Designing a minibinder against mouse C-type lectin domain family 2 member H

The target is the protein's C-type lectin domain: FGSKCFYFSEDMGNWTFSQSSCVASNSHLALFHSLEELNFLKRYKGTSDHWIGLHRASTQHPWIWTDNTEYSNLVLTRGGGECGFLSDNGISSGRSYTHRKWICS

The starting binder, our first parent: MKLKLKFTMDEDGNIAIRPSKKIKFVFVGPMNEKSKEFVRNIMKHVYGKEGYSEEEIEKMIKQFFEEYEEFMKEQ

Predicted complex (target, then binder):
């Protein structure tokens, strides 16, 4: 992957707040399309989970990125939530109203 | 001051930067004009919400880039 820059928040917020915060900075919740990018972000996340730009309408709908592209199933997305976050295990999901740090890019 | 910045570079040349409060950036390689604009926009938003004036934020942004350049000279 080429030149990219990521901001890791110190604050916590729900998924919608996190997305709005990135948009207000002319950025977006992190999107990534390769295992190399996933592993890179995992290296720098520290001990906290971080919201990313992955979501689904319900557990019966496919995962999509906030740019409306389909998630390519880089890794299994764990959990029964509607919003994705970066965890120690890769990508997990949680209810949108729960609070986590987030990544803008 | 001010920000207390900590710059690190990993084995692949990626740069991680932690200002003293609320800011952690990670770059794939050296900054370009796009990443500088990203840093500027993030810092304006984050510190604006903390109640810093535009003047204070611009000083912090200037300090950030000056210290980045000093770090890069040492590499």
């Amino acid at each position: 992957f080429g030149s990219k820059c990521f901001y890791f928040s110190e604050d916590m917020g729900n998924w919608t707040f996190s997305q709005s915060s990135c948009v207000a900075s002319n950025s977006h919740l992190a999107l990534f399309h390769s295992l190399e990018e996933l592993n890179f972000l995992k290296r720098y996340k520290g001990t906290s989970d971080h919201w990313i730009g992955l979501h689904r309408a319900s557990t019966q709908h496919p995962w999509i990125w906030t740019d409306n592209t389909e998630y390519s199933n880089l890794v299994l997305t764990r959990g029964g939530g509607e919003c994705g976050f970066l965890s120690d295990n890769g990508i997990s999901s949680g209810r949108s109203y729960t609070h986590r740090k987030w990544i803008c890019s | 001051m001010k920000l207390k910045l900590k710059f690190t570079m990993d084995e692949d040349g990626n740069i991680a930067i932690r200002p003293s409060k609320k800011i952690k950036f990670v770059f794939v390689g050296p900054m370009n004009e796009k990443s500088k604009e990203f840093v500027r926009n993030i810092m304006k938003h984050v510190y604006g919400k903390e109640g810093y004036s535009e003047e204070e934020i611009e000083k912090m942004i200037k300090q950030f880039f000056e210290e980045y350049e000093e770090f890069m000279k040492e590499q």

All structures and binding effects here are computed rather than measured, so they may be mistaken.

How does Phe27Asp/Ser35Leu compare with the starting design?

Result: It ranks worse. In the binder's third strand, Phe27 rests against target Cys5, whereas aspartate finds no lasting partner. Leu35, in the first helix, does reach Cys5, but the pose shifts and binder Asp10 loses its bonds to target Arg43 and Tyr44. A charge probably suits this nonpolar spot poorly.

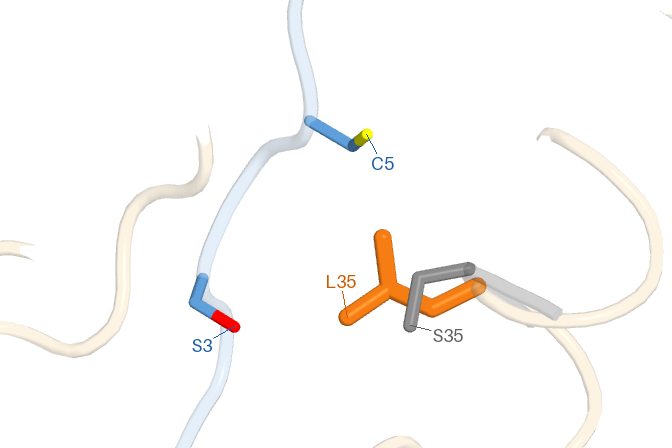
Ser35Leu near target Ser3 and Cys5, with the old side chain gray, the new one orange and target residues blue. Throughout, dashed lines are the polar contacts of just the one model drawn; the text goes by what most predictions agree on, which may be fewer bonds.

What happens with Lys24Glu/Val46Thr?

Result: This mutant ranks worse than the parent. Position 24, in the third strand, keeps its backbone pairing with target Phe8, but loses its packing there and its hydrogen bond to the target Tyr44 backbone. It also brings a negative charge near target Glu10, a likely source of repulsion. In the first helix, polar Thr46 only grazes target Tyr7, which valine leaned against.

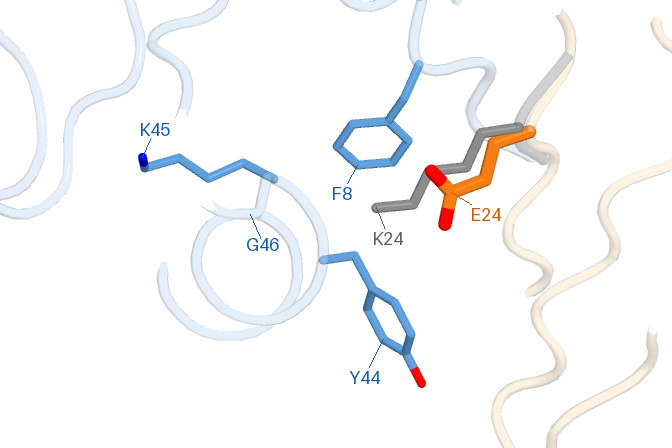
Lys24Glu with target Phe8, Tyr44, Lys45 and Gly46.

What about Ala16Glu/Phe25Tyr, in the second and third strands?

Result: The pair ranks worse. Glu16 touches target Tyr44 as alanine did, and Tyr25 keeps target Tyr7 while adding Cys5. Binder Lys22 and Val28 lose some packing, but the contacts offer no clear explanation.

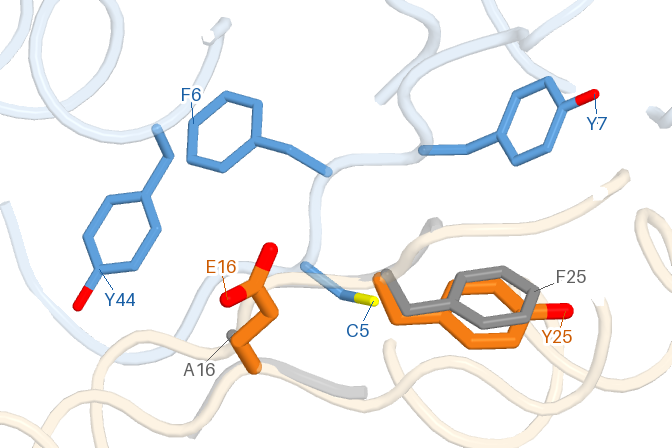
Phe25Tyr and Ala16Glu with target Cys5, Phe6, Tyr7 and Tyr44.

Where does Phe25Val/Phe27Tyr/Ile42Pro land?

Result: It ranks far worse, and no reliable bound arrangement emerges. In the parent, these positions cover target Tyr7, Cys5, Ser25 and Cys104. Proline lacks the backbone hydrogen a helix needs, so Pro42 may disrupt the first helix, though the three mutations cannot be judged separately.

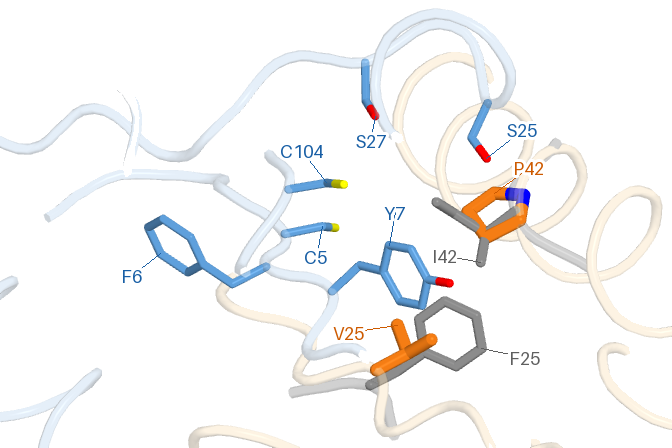
Ile42Pro and Phe25Val with target Cys5, Tyr7, Ser25 and Cys104.

How does the binder respond to Asp10Glu/Phe25Trp/Lys49Tyr?

Result: The mutant ranks worse. In the first strand, the longer acid at position 10 keeps the salt bridge to target Arg43 but trades a hydrogen bond with target Tyr44 for simple contact. Aspartate's shorter reach may serve both partners better. Trp25 meets target Tyr7 just as phenylalanine did, and position 49 contributes little either way.

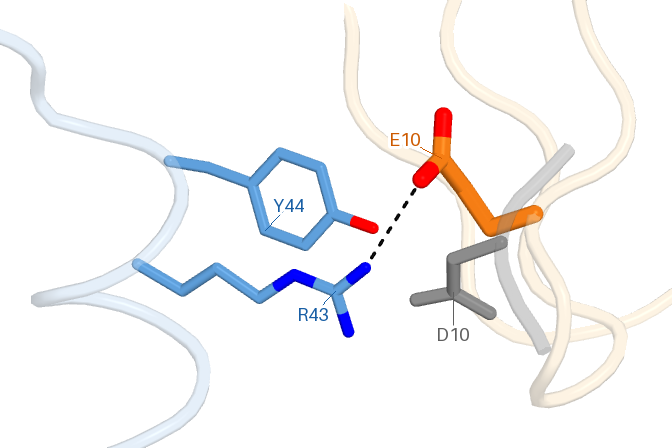
Asp10Glu with target Arg43 and Tyr44.

What do you expect from Lys24Arg/Val28Ser?

Result: It ranks better and becomes the parent. Arg24 preserves lysine's charge and its contacts with target Phe8 and Tyr44. The visible change is at position 28, in the loop after the third strand. Serine still touches target Phe1 and Phe40, extends the backbone pairing from target Lys4 to Ser3, and hydrogen-bonds to the backbone of both. A small hydroxyl group seems well suited to this exposed main chain, although Arg24 may share the credit.

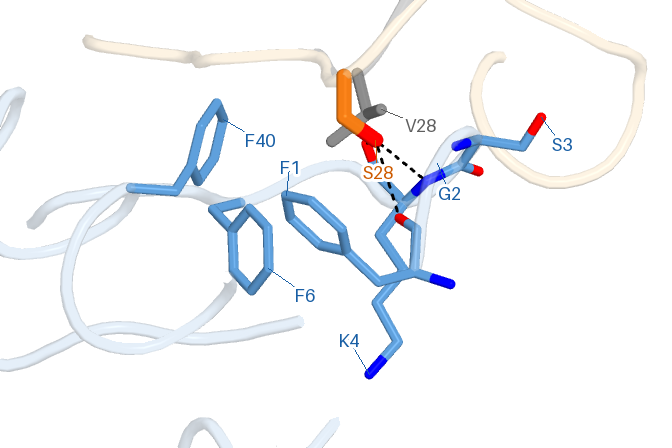
Val28Ser with target Phe1, Ser3, Lys4 and Phe40.

And if we add Ala16Thr/Phe27Leu?

Result: The design ranks better again, and both mutations are carried forward. Leu27 maintains nonpolar contact with target Cys5, while Thr16 only brushes target Tyr44, which alanine rested on. The gains appear nearby: binder Asn14 hydrogen-bonds to Tyr44, and binder Arg18 and Arg24 form salt bridges with target Glu10. The benefit may therefore be indirect.

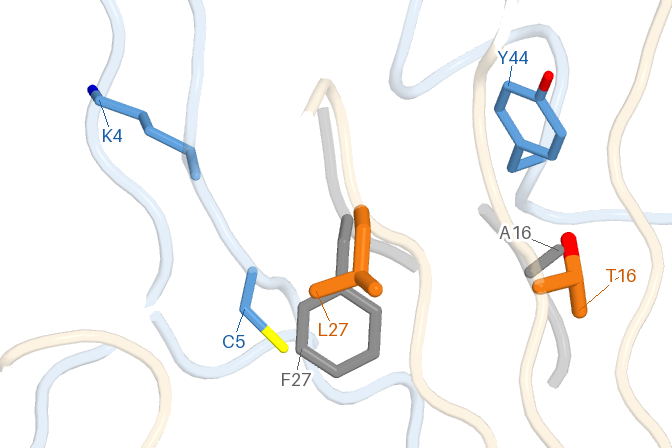
Phe27Leu and Ala16Thr with target Lys4, Cys5 and Tyr44.

What does Val26Met/Phe38Ile/Ile42Ser do?

Result: This one ranks far worse. In the third strand, Met26 retains valine's contacts, but the first helix loses much of its hold. Phe38 spans target Cys5, Phe6, Tyr7, Ser27, Cys104 and Ser105, whereas isoleucine reaches only Ser105. Ser42 gives up target Cys104 and scarcely meets Tyr7 and Ser25. The smaller side chains probably leave this broad patch underfilled.

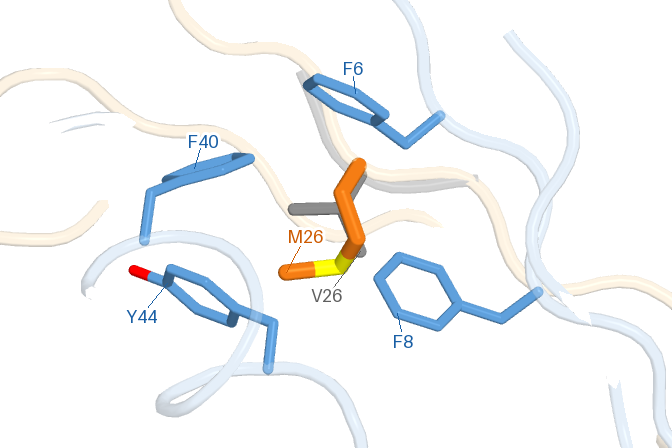
Val26Met with target Phe6, Phe8, Phe40 and Tyr44.

How does Lys22Pro/Ile42Leu fare?

Result: It also ranks far worse. Proline, in the loop before the third strand, touches target Glu10 but cannot make lysine's salt bridge to target Asp11. Leu42 keeps target Tyr7 and loses Ser25 and Cys104. Leucine and isoleucine are the same size, so where the side chain branches may matter. The parent's salt bridges to Glu10 disappear as well.

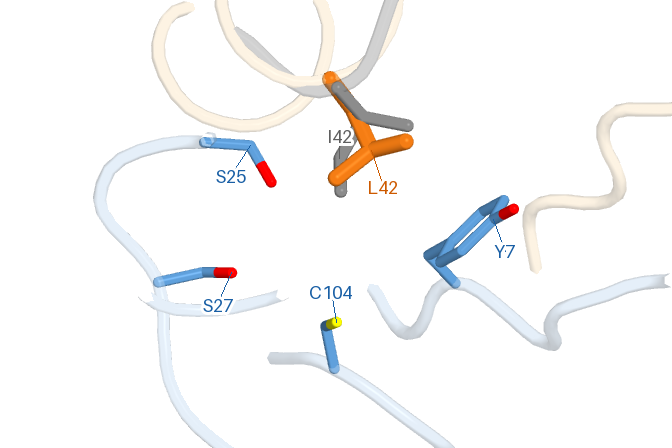
Ile42Leu with target Tyr7, Ser25, Ser27 and Cys104.

What would you predict for Asp10Glu/Val26Tyr/Phe38Leu?

Result: The combination ranks far worse. Binder Glu10 still touches target Tyr44 but loses both the hydrogen bond to it and the salt bridge to target Arg43. Tyr26 has the same partners as valine. Leu38 holds only target Cys5 and Ser105, again suggesting that an aliphatic side chain cannot cover what the flat ring does.

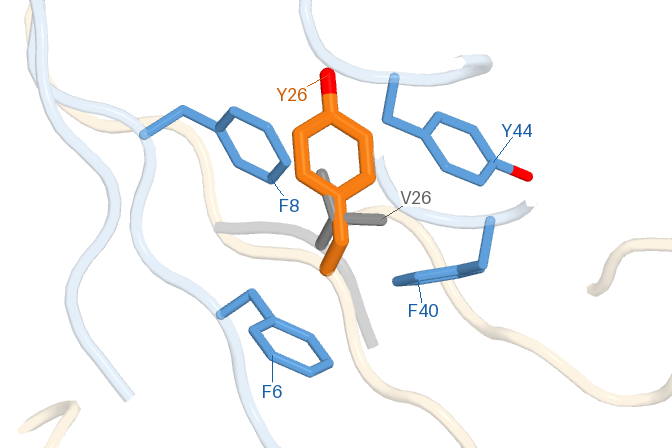
Val26Tyr with target Phe6, Phe8, Phe40 and Tyr44.

What comes of Lys22Gly/Val46Arg/Glu50Ala?

Result: It ranks better, giving us a new parent. Gly22 surrenders the salt bridge to target Asp11, but Arg46 supplies one from the first helix, in place of valine's contact with target Tyr7. Ala50 removes an acid that has no steady contact in the parent but lay near Asp11 in the starting design. Together, the mutations plausibly match this acidic loop of the target better.

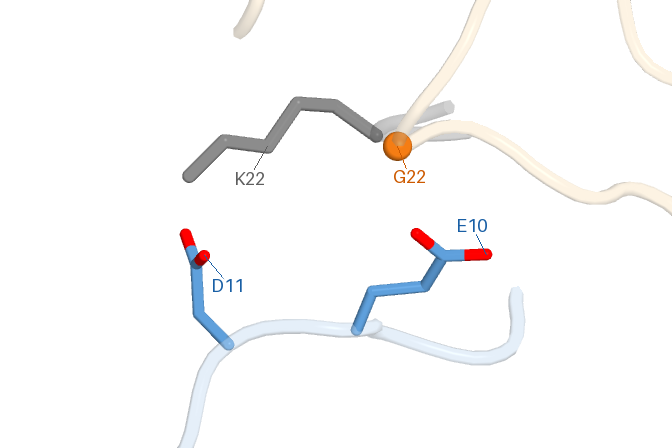
Lys22Gly with target Glu10 and Asp11.

Does Lys6Glu/Lys73Ala change anything?

Result: The mutant ranks about level with the parent, which stays. Neither position, one in the first strand and one in the second helix, engages the target steadily before or after. That probably explains why even a charge reversal is tolerated.

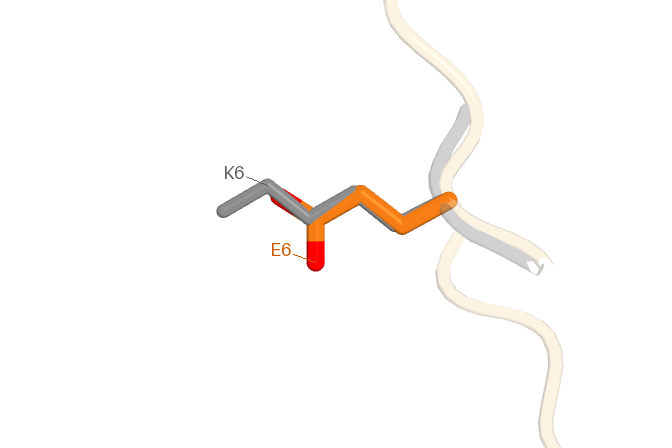
Lys6Glu, with no target residue close enough to be drawn.

And Lys62Gln/Phe64Val, both in the second helix?

Result: The ranking is essentially unchanged, and we keep the parent. Again, neither position makes lasting contact with the target. Elsewhere, binder Ser28 gains a hydrogen bond to the target Gly2 backbone, and binder Arg18 loses its salt bridge to target Glu10.

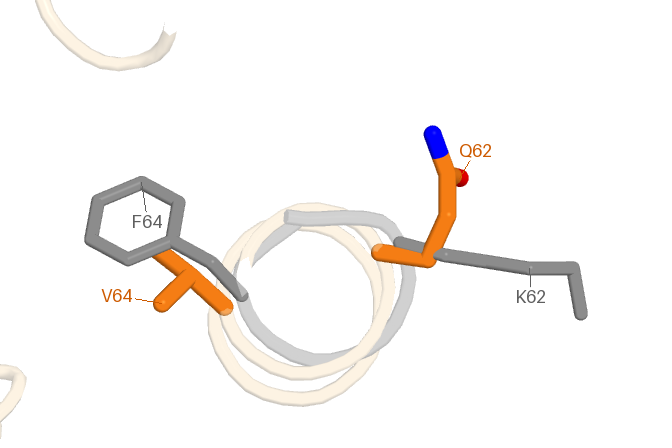
Lys62Gln and Phe64Val, with no target residue close enough to be drawn.

How about Ser28Asp/Ile42Leu?

Result: This pair ranks far worse. The parent's Ser28 hydrogen-bonds to the backbone of target Phe1, Ser3 and Lys4, while aspartate keeps only the bonds to Lys4. Unlike serine's hydroxyl, a carboxylate cannot donate a hydrogen bond, which may matter here. Leu42 again loses target Ser25, so either mutation could be responsible.

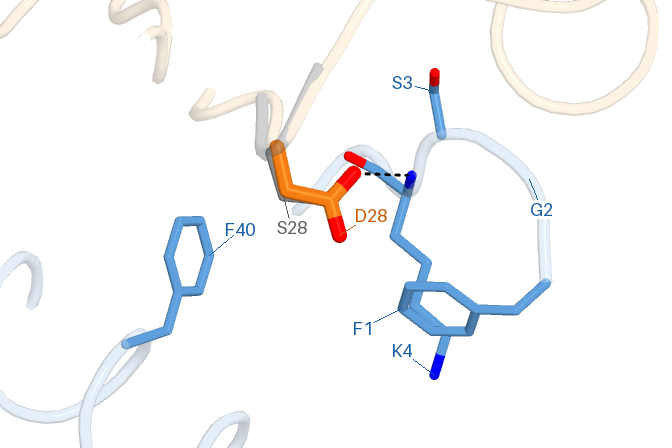
Ser28Asp with target Phe1, Ser3, Lys4 and Phe40.

Where would you place Phe25Val/Ser28Gln?

Result: It ranks far worse than the parent. Val25 keeps target Tyr7 but no longer reaches Cys5. Gln28 lies against target Ser3, Phe6 and Phe40, yet of serine's hydrogen bonds only the backbone pairing with target Lys4 survives. Glutamine is polar too, but is probably too long to take serine's place.

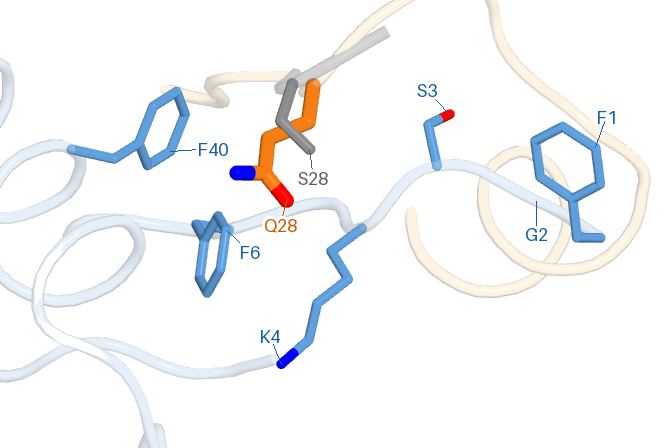
Ser28Gln with target Ser3, Lys4, Phe6 and Phe40.

What is the effect of Ile23Trp/Arg46Tyr?

Result: The mutant ranks worse. Trp23, in the loop before the third strand, keeps target Tyr7 and adds Ser9. Tyr46 also settles against Tyr7, giving up the salt bridge to target Asp11, and binder Arg18 loses its bridge to target Glu10. The added aromatic contact apparently does not repay the lost charge pairs.

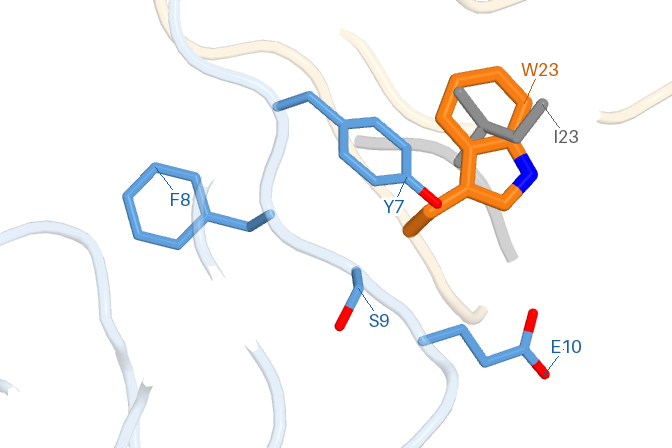
Ile23Trp with target Tyr7, Phe8, Ser9 and Glu10.

The best design overall is therefore Ala16Thr/Lys22Gly/Lys24Arg/Phe27Leu/Val28Ser/Val46Arg/Glu50Ala. It ranks far better than the start, and its interface is predicted with confidence.

Its sequence: MKLKLKFTMDEDGNITIRPSKGIRFVLSGPMNEKSKEFVRNIMKHRYGKAGYSEEEIEKMIKQFFEEYEEFMKEQ

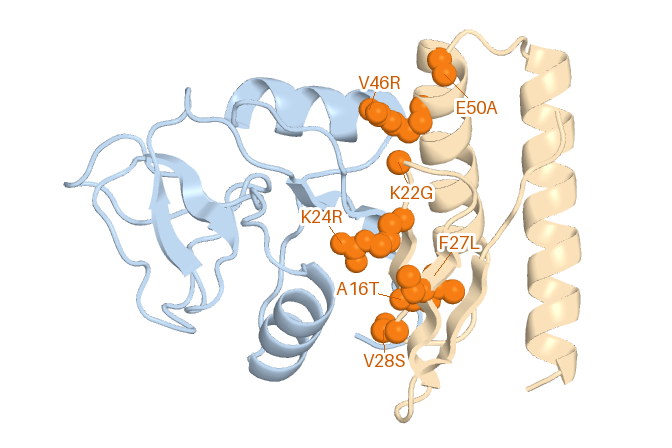
The final complex, with the target pale blue, the binder pale orange and side chains that differ from the start as orange spheres.

So what does this target want from a binder? The predictions favor a strand that pairs with the target's backbone, through binder positions 24 and 26 at target Phe8 and Phe6, and position 28 at target Ser3 and Lys4. Along it they favor Phe25 and a nonpolar Leu27 over target Tyr7 and Cys5, Val26 against target Phe8, Phe40 and Tyr44, and a small hydrogen-bonding serine at 28. From the helix, they favor Phe38's broad ring on the patch around target Cys5 and Cys104, with Ile42 against target Tyr7 and Ser25.

Around this core, they favor complementary charges: binder Asp10 and Asp12 for target Arg43, binder Arg18 for target Glu10, binder Arg46 for target Asp11, and a basic residue at 24. The two sites tested in the second helix with Lys62Gln/Phe64Val, like positions 6 and 73, appear tolerant.

The predictions weigh against acids at binder positions 24, 27 and 28, a long side chain at 28, and replacing Phe25, Phe38 or Ile42. Because every mutant combines several mutations, these preferences remain inferences.